# Editing a nanobody against a bacterial SnoaL-like protein

Here is our target, a bacterial SnoaL-like domain-containing protein: MNTEQIAQRLVELCRQGEYEQAQVELYADDAVSIEPEGLPPEALGNVRGMDAIREKGRKFNEGIETMHGSSVSDPVVAGNWFSLSMRLDVTMKGRGRIDMSEICVYRVRDGKIVHEQFFYDVG

And here is the starting nanobody: EVQLVESGGGLVQPGRSLTLSCAASGFDVDYVSSGWYRQAPGKQRELVAAISGSLTAYADSVKGRFTISRDNAKNSIYLQMNSLRPEDTALYYCAAFDWPSLQYYWGQGTQVTVSS

The site centres on a target stretch from Gly38 to Leu44, largely nonpolar apart from Glu42. Nearby lie a helix bearing Lys59 and Glu62, strand residues Met92 and Arg95, and Tyr120 near the target's tail. The binder meets this surface with all three CDR loops and some framework. Numbering runs sequentially along each chain, with no antibody scheme.

Every structure and every effect on binding here is computed, not measured. Each variant is built on the best design so far, which we call the template.

## G35E

We begin in CDR1, where the binder's Gly35 just grazes the target's Glu42. With glutamate here, the binder ends up binding far worse in the prediction. No reliable pose emerges, but a larger, negative side chain plausibly both crowds and repels Glu42.

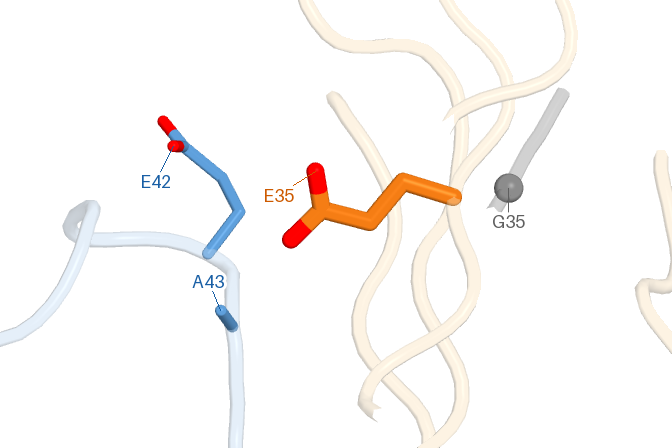
G35E beside target Glu42 and Ala43, with the old side chain gray, the new one orange and target residues blue. Only one of the repeated predictions is pictured each time, with dashes for its possible hydrogen bonds; a bond that most other predictions lack is treated as absent in the text.

## Y31D

Tyr31, also in CDR1, rests against the target's Glu62, Gly63 and Lys93 and hydrogen-bonds to the Glu62 backbone. Applied to this binder, Y31D is predicted to be highly detrimental. The binder's placement becomes uncertain, perhaps because a broad ring gives way to a short acid near Glu62.

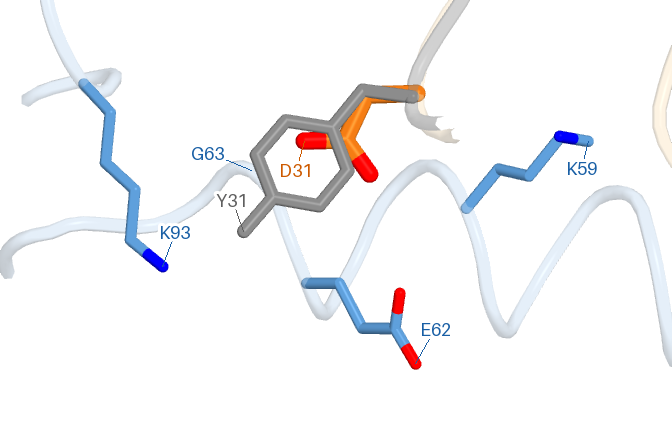
Y31D laid onto the template's pose, with target Lys59, Glu62, Gly63 and Lys93.

## A57I

Over in CDR2, Ala57 sits against the target's Leu44. The short version for A57I: likely much worse binding. We have no dependable contacts to inspect, though isoleucine branches close to the backbone and may be too rigid to make room for Leu44.

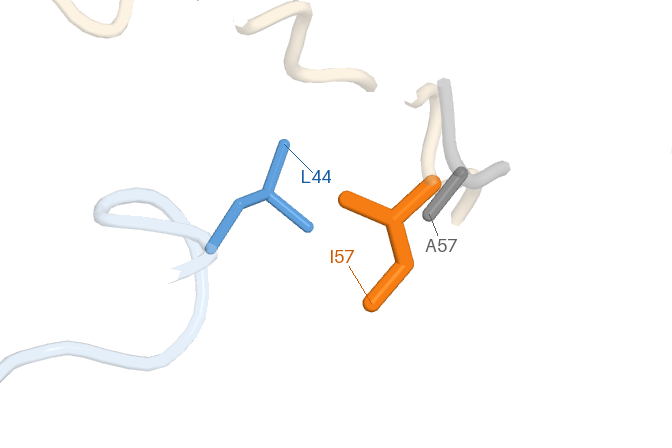
A57I next to target Leu44.

## V32D+L55I+S101V

This variant involves all three loops. The binder's Val32 brushes target Lys59, its Leu55 brushes target Leu44 and Val47, and its Ser101 leans on target Arg95. Versus the template, this is probably the far weaker binder. It finds no convincing pose. A charge at position 32 might unsettle CDR1, but we cannot separate the edits.

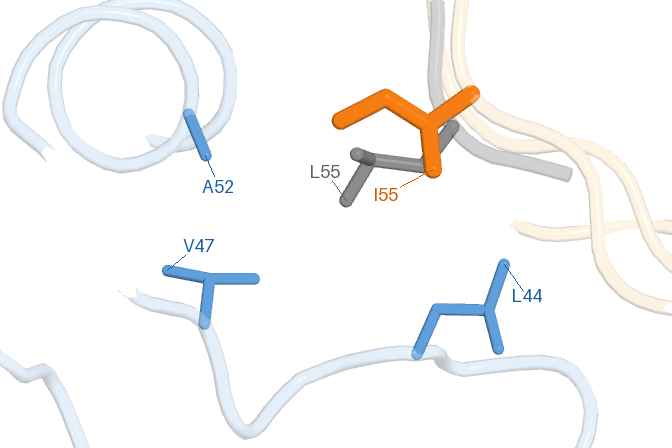
L55I laid onto the template's pose, with target Leu44, Val47 and Ala52.

## Y31L+S34K+Y104N

Binder Tyr31 holds the target's Glu62 backbone, and binder Ser34 skims Glu42. In CDR3, Tyr104 lies on the target's Pro40 and hydrogen-bonds to its Gly38 backbone. The effect on affinity of replacing all three: none expected.

Leu31 makes only faint contact with target Gly63, Lys93 and Arg95, as Lys34 does with Glu42 and Asn104 with Pro40. Neither tyrosine's hydrogen bond looks indispensable, although the edits may offset one another. We keep the template.

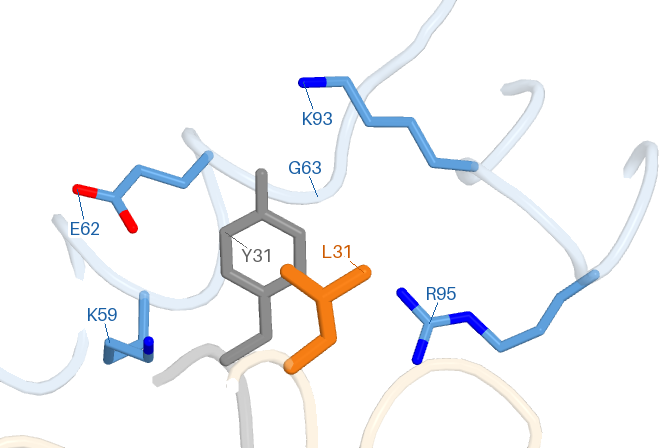
Y31L among target Lys59, Glu62, Gly63, Lys93 and Arg95.

## S52R+A96V+D98P

Ser52 in CDR2 touches the target's Leu44, while Ala96 and Asp98 in CDR3 only just reach its Glu42 and Arg95, respectively. As for this combination, the modelled binder ends up binding worse.

Arg52 hydrogen-bonds to the target backbone at Ala43 and Leu44, Pro98 makes a backbone hydrogen bond to target Arg95, and Val96 has no lasting contact. Meanwhile, binder Trp99 loses target Gly45, and binder Pro100 loses Met92. A shifted CDR3 may cost more than the new bonds repay.

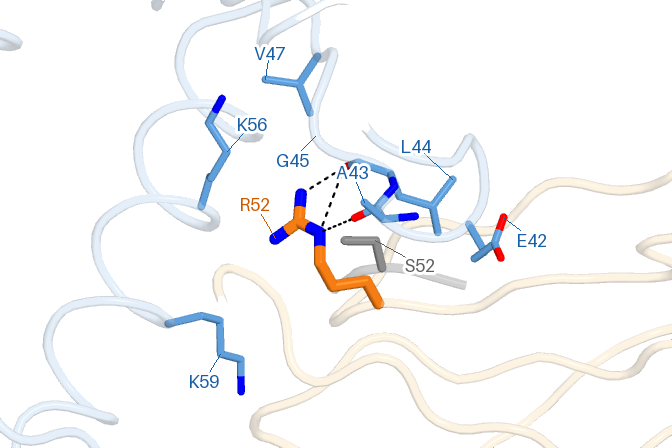
S52R with target Glu42, Ala43, Leu44 and Lys56.

## Y31F+S52A+P100G

Here the binder gives up the Tyr31 hydroxyl near target Glu62, the Ser52 hydroxyl beside Leu44, and the Pro100 ring against Met92. Together, the edits are predicted to be detrimental to binding. The pose is unresolved. Glycine could loosen CDR3, but any of the three may contribute.

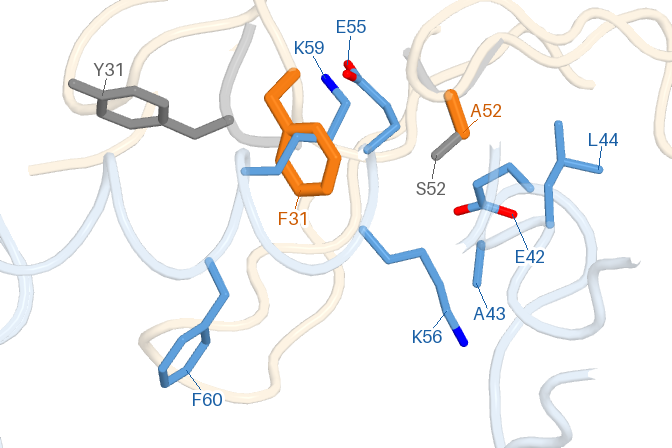
Y31F and S52A laid onto the template's pose, near target Ala43, Leu44, Lys59 and Phe60.

## Y31D+S33A+S52D

Binder Tyr31 and Ser52, which touch target Glu62 and Leu44 respectively, become acids. Binder Ser33, hydrogen-bonded to the target's Ala43 backbone, becomes alanine. In short, binding is likely much worse, and no trustworthy pose remains. Y31D does similar damage alone, so we learn little about its companions.

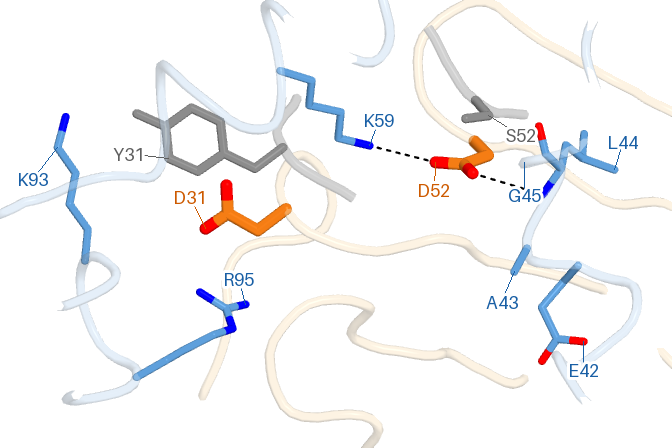
Y31D and S52D with target Glu42, Leu44, Lys59, Lys93 and Arg95.

## L102Y

Leu102 in CDR3 nestles against the target's Tyr120. Next to the template, the L102Y variant is probably a much weaker binder. Without a settled pose, the contacts cannot tell us why. One possibility is that the new hydroxyl lacks a partner.

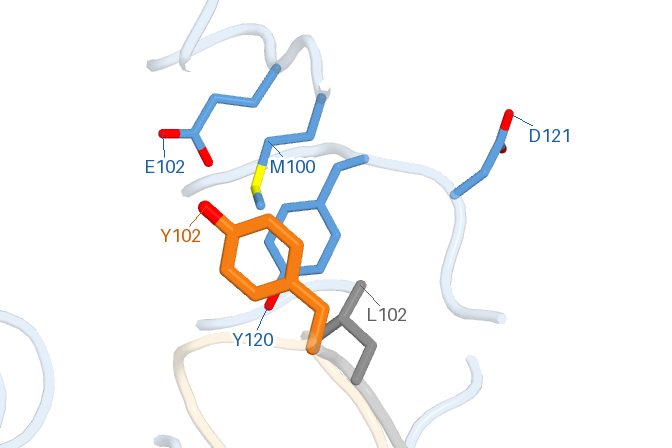
L102Y with target Met100, Glu102, Tyr120 and Asp121.

## A50V

Ala50 in CDR2 fits against the target's Glu42 and Leu44. The expected effect of A50V on affinity: strongly detrimental. The binder no longer docks convincingly, which suggests there is no room for two extra methyl groups.

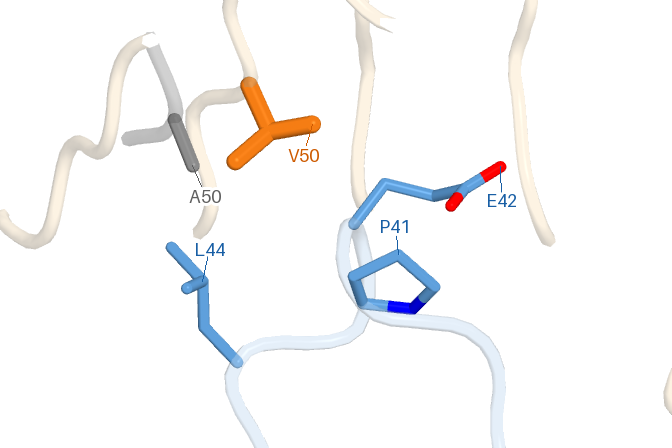
A50V facing target Pro41, Glu42 and Leu44.

## I51Y

Next door, the binder's Ile51 has only glancing contact with target Glu42 and Leu44. With I51Y, predicted binding ends up far worse, with no clear pose. This position usually points into a nanobody's core, so tyrosine may distort the support beneath CDR2.

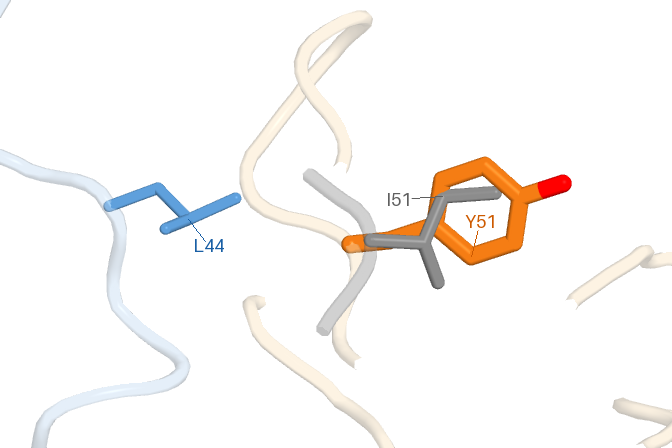
I51Y laid onto the template's pose, with target Leu44.

## S34D+F97P+Y105L

Phe97 in CDR3 covers the target's Leu39, Pro40 and Ala43. Binder Ser34 and Tyr105 lightly touch target Glu42 and Arg95, respectively. This set is predicted to be very harmful to binding, and the complex is poorly defined. Losing the ring is a natural suspect, but so is adding an acid near Glu42.

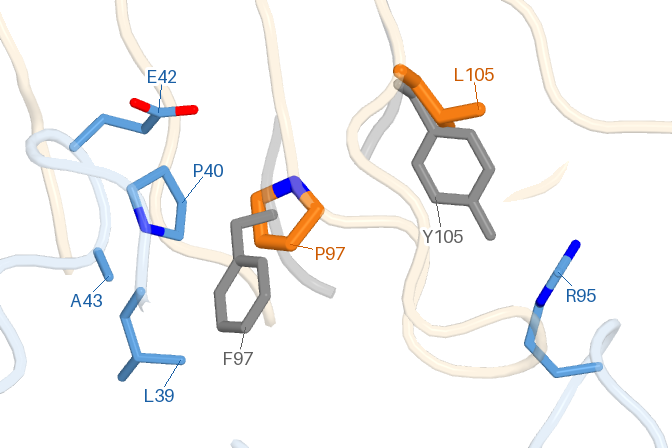
F97P and Y105L laid onto the template's pose, with target Leu39, Pro40, Glu42, Ala43 and Arg95.

## Y31R

We return to Tyr31 and its target neighbours Glu62, Gly63 and Lys93. The short version for Y31R: likely far worse binding. We get no reliable pose. Both charges have now fared badly here, while leucine passed in combination, so the position seems to prefer an uncharged side chain.

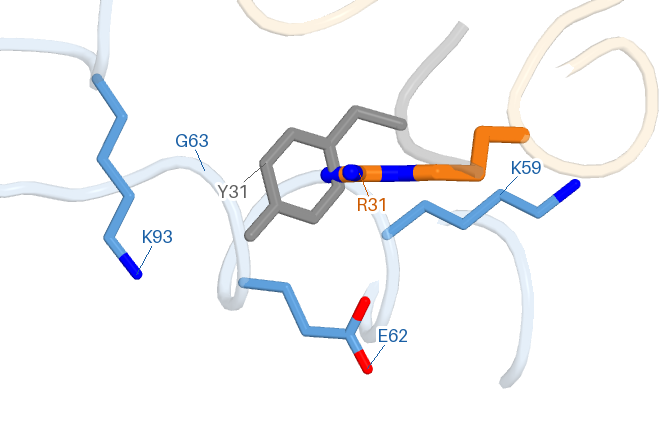
Y31R with target Lys59, Glu62, Gly63 and Lys93.

## Y104R

Now we edit binder Tyr104 alone, with its ring on target Pro40 and its hydrogen bond to the Gly38 backbone. Versus the template, the Y104R variant is probably the stronger binder.

Arg104 gives up that hydrogen bond, stays against Pro40 and forms a salt bridge with target Glu42. Arginine seems suited to both jobs, offering a hydrocarbon stem to the proline and a positive tip to the acid. This variant becomes the template.

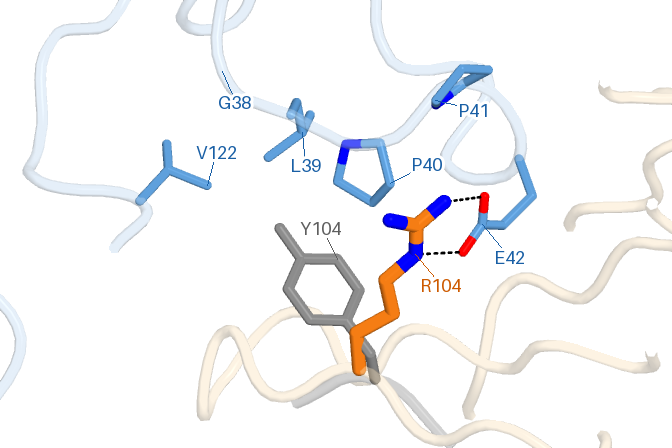
Y104R with target Gly38, Leu39, Pro40, Pro41, Glu42 and Val122.

## W99F+P100V+S101T

In this template's CDR3, Trp99 touches the target's Glu35, Leu39, Ala43 and Gly45. Pro100 meets its Phe60 and Met92, and Ser101 grazes its Arg95 and Ile98. The computed effect of the three edits on affinity: beneficial.

Phe99 keeps target Leu39 and Ala43, Val100 reaches Met92, Arg95 and Ile98, and Thr101 settles against Arg95. Binder Ser33 moves its hydrogen bond from the target's Ala43 backbone to that of Glu42. The loop may fit the target's strands better, though no single edit earns the credit. We carry all three forward.

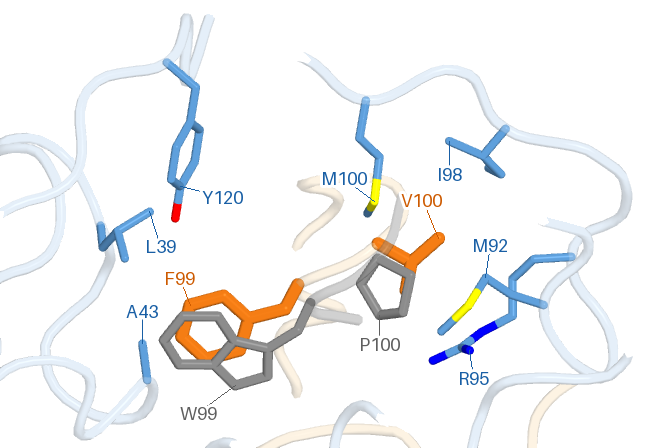
W99F and P100V with target Leu39, Ala43, Met92, Arg95 and Ile98.

## A57K

Binder Ala57, against target Leu44, now becomes lysine. The binder ends up, by prediction, binding about as well as before. Lys57 still touches Leu44, while binder Ser54 loses a backbone hydrogen bond to target Glu55 and binder Leu55 leaves target Ala52. Lysine may bend away where isoleucine cannot, though the two were tried on different templates. We keep alanine.

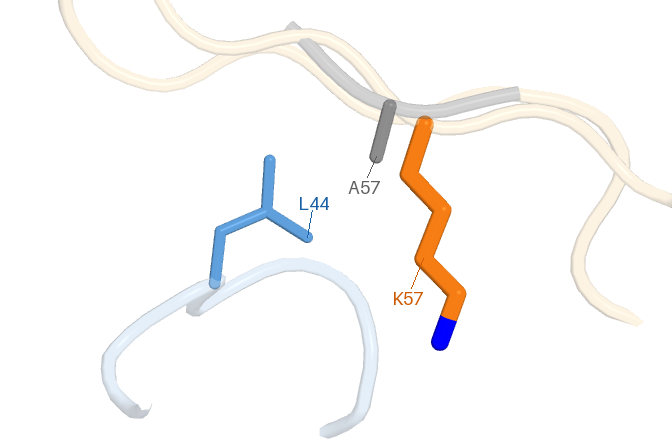
A57K next to target Leu44.

## A50G

This edit removes the binder's Ala50 methyl from target Glu42 and Leu44. A50G is predicted to be neutral for binding. Gly50 scarcely reaches Leu44, but framework Leu47 gains contact with Glu42, perhaps compensating. The position apparently tolerates shrinking better than growing. The template stands.

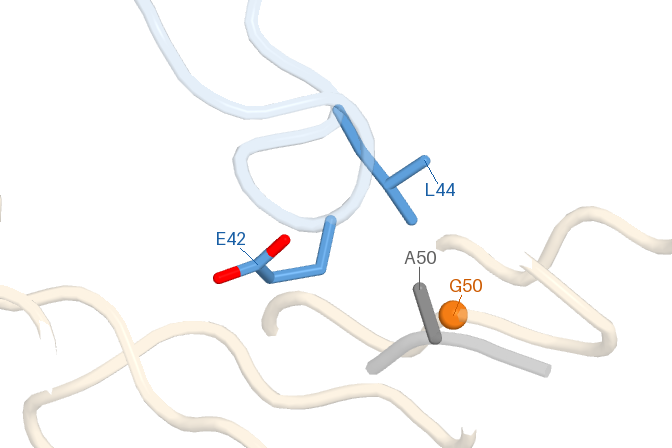
A50G facing target Glu42 and Leu44.

## Y31F

By now, binder Tyr31 rests on target Lys93, without its original hydrogen bond. For Y31F, the answer is likely no change in binding. Phe31 touches target Lys93 and Arg95 and makes a backbone hydrogen bond to the latter. The hydroxyl seems dispensable here, and the template stays as it is.

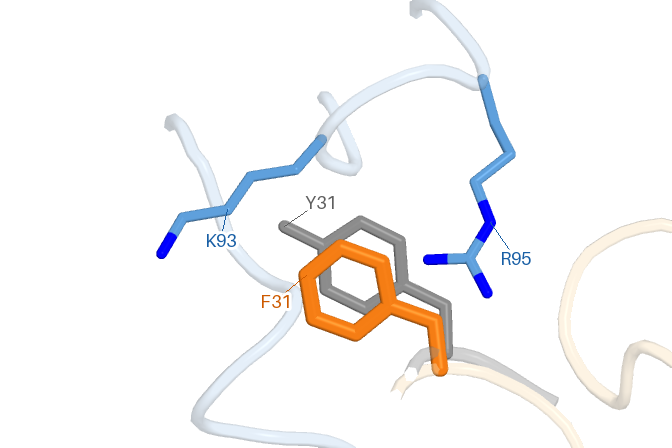
Y31F with target Lys93 and Arg95.

## L102W

Binder Leu102 currently lies against the target's Tyr120 and Val122. Compared with the template, the L102W variant is probably the stronger binder.

Trp102 keeps both partners and adds target Pro36, Gly38 and Leu39. Binder Tyr31 also gains a backbone hydrogen bond to target Lys59, and binder Leu55 meets target Glu55. The broad indole plausibly bridges the target's loop and tail. Tyrosine's earlier result may therefore reflect its shape, its hydroxyl or the older CDR3 around it. We keep this edit.

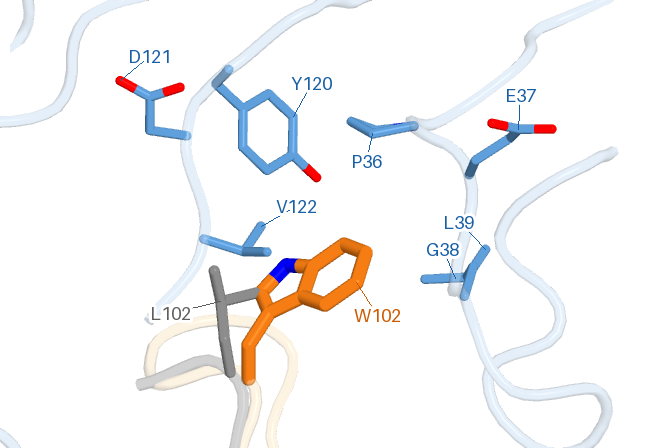
L102W with target Pro36, Gly38, Leu39, Tyr120 and Val122.

## Y104R+W99F+P100V+S101T+L102W

The best design overall carries these five CDR3 edits and is predicted to bind far better than the start.

Here is its sequence: EVQLVESGGGLVQPGRSLTLSCAASGFDVDYVSSGWYRQAPGKQRELVAAISGSLTAYADSVKGRFTISRDNAKNSIYLQMNSLRPEDTALYYCAAFDFVTWQRYWGQGTQVTVSS

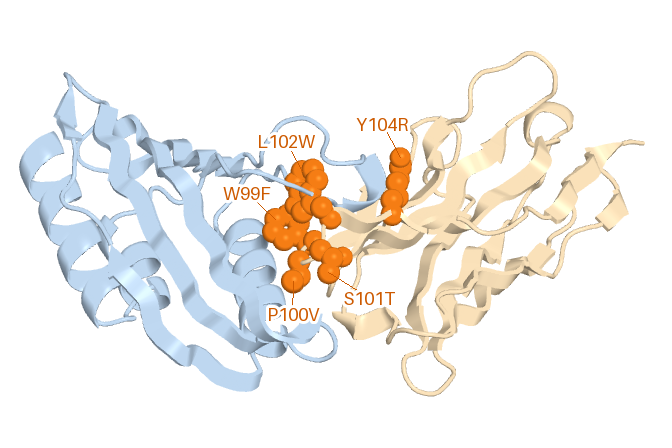
The final complex, with the target pale blue, the binder pale orange and side chains that differ from the start as orange spheres.

So what does this target want? The predictions favor a largely hydrophobic CDR3: phenylalanines at 97 and 99 around target Leu39, valine at 100 against Met92 and Arg95, and, in that setting, tryptophan at 102 between Pro36 and Tyr120. They also favor polar partners for the target's Glu42, which takes a salt bridge from binder Arg104, a hydrogen bond from framework Tyr37 and another, to its backbone, from Ser33.

Elsewhere on the binder, they favor an uncharged side chain at 31, such as an aromatic ring, alanine or glycine at 50, and a small or flexible residue at 57. They argue against charge at 31, glutamate at 35, tyrosine at 51 or in the original loop at 102, and beta-branched side chains at 50 and 57, where the target's Leu44 appears to need room.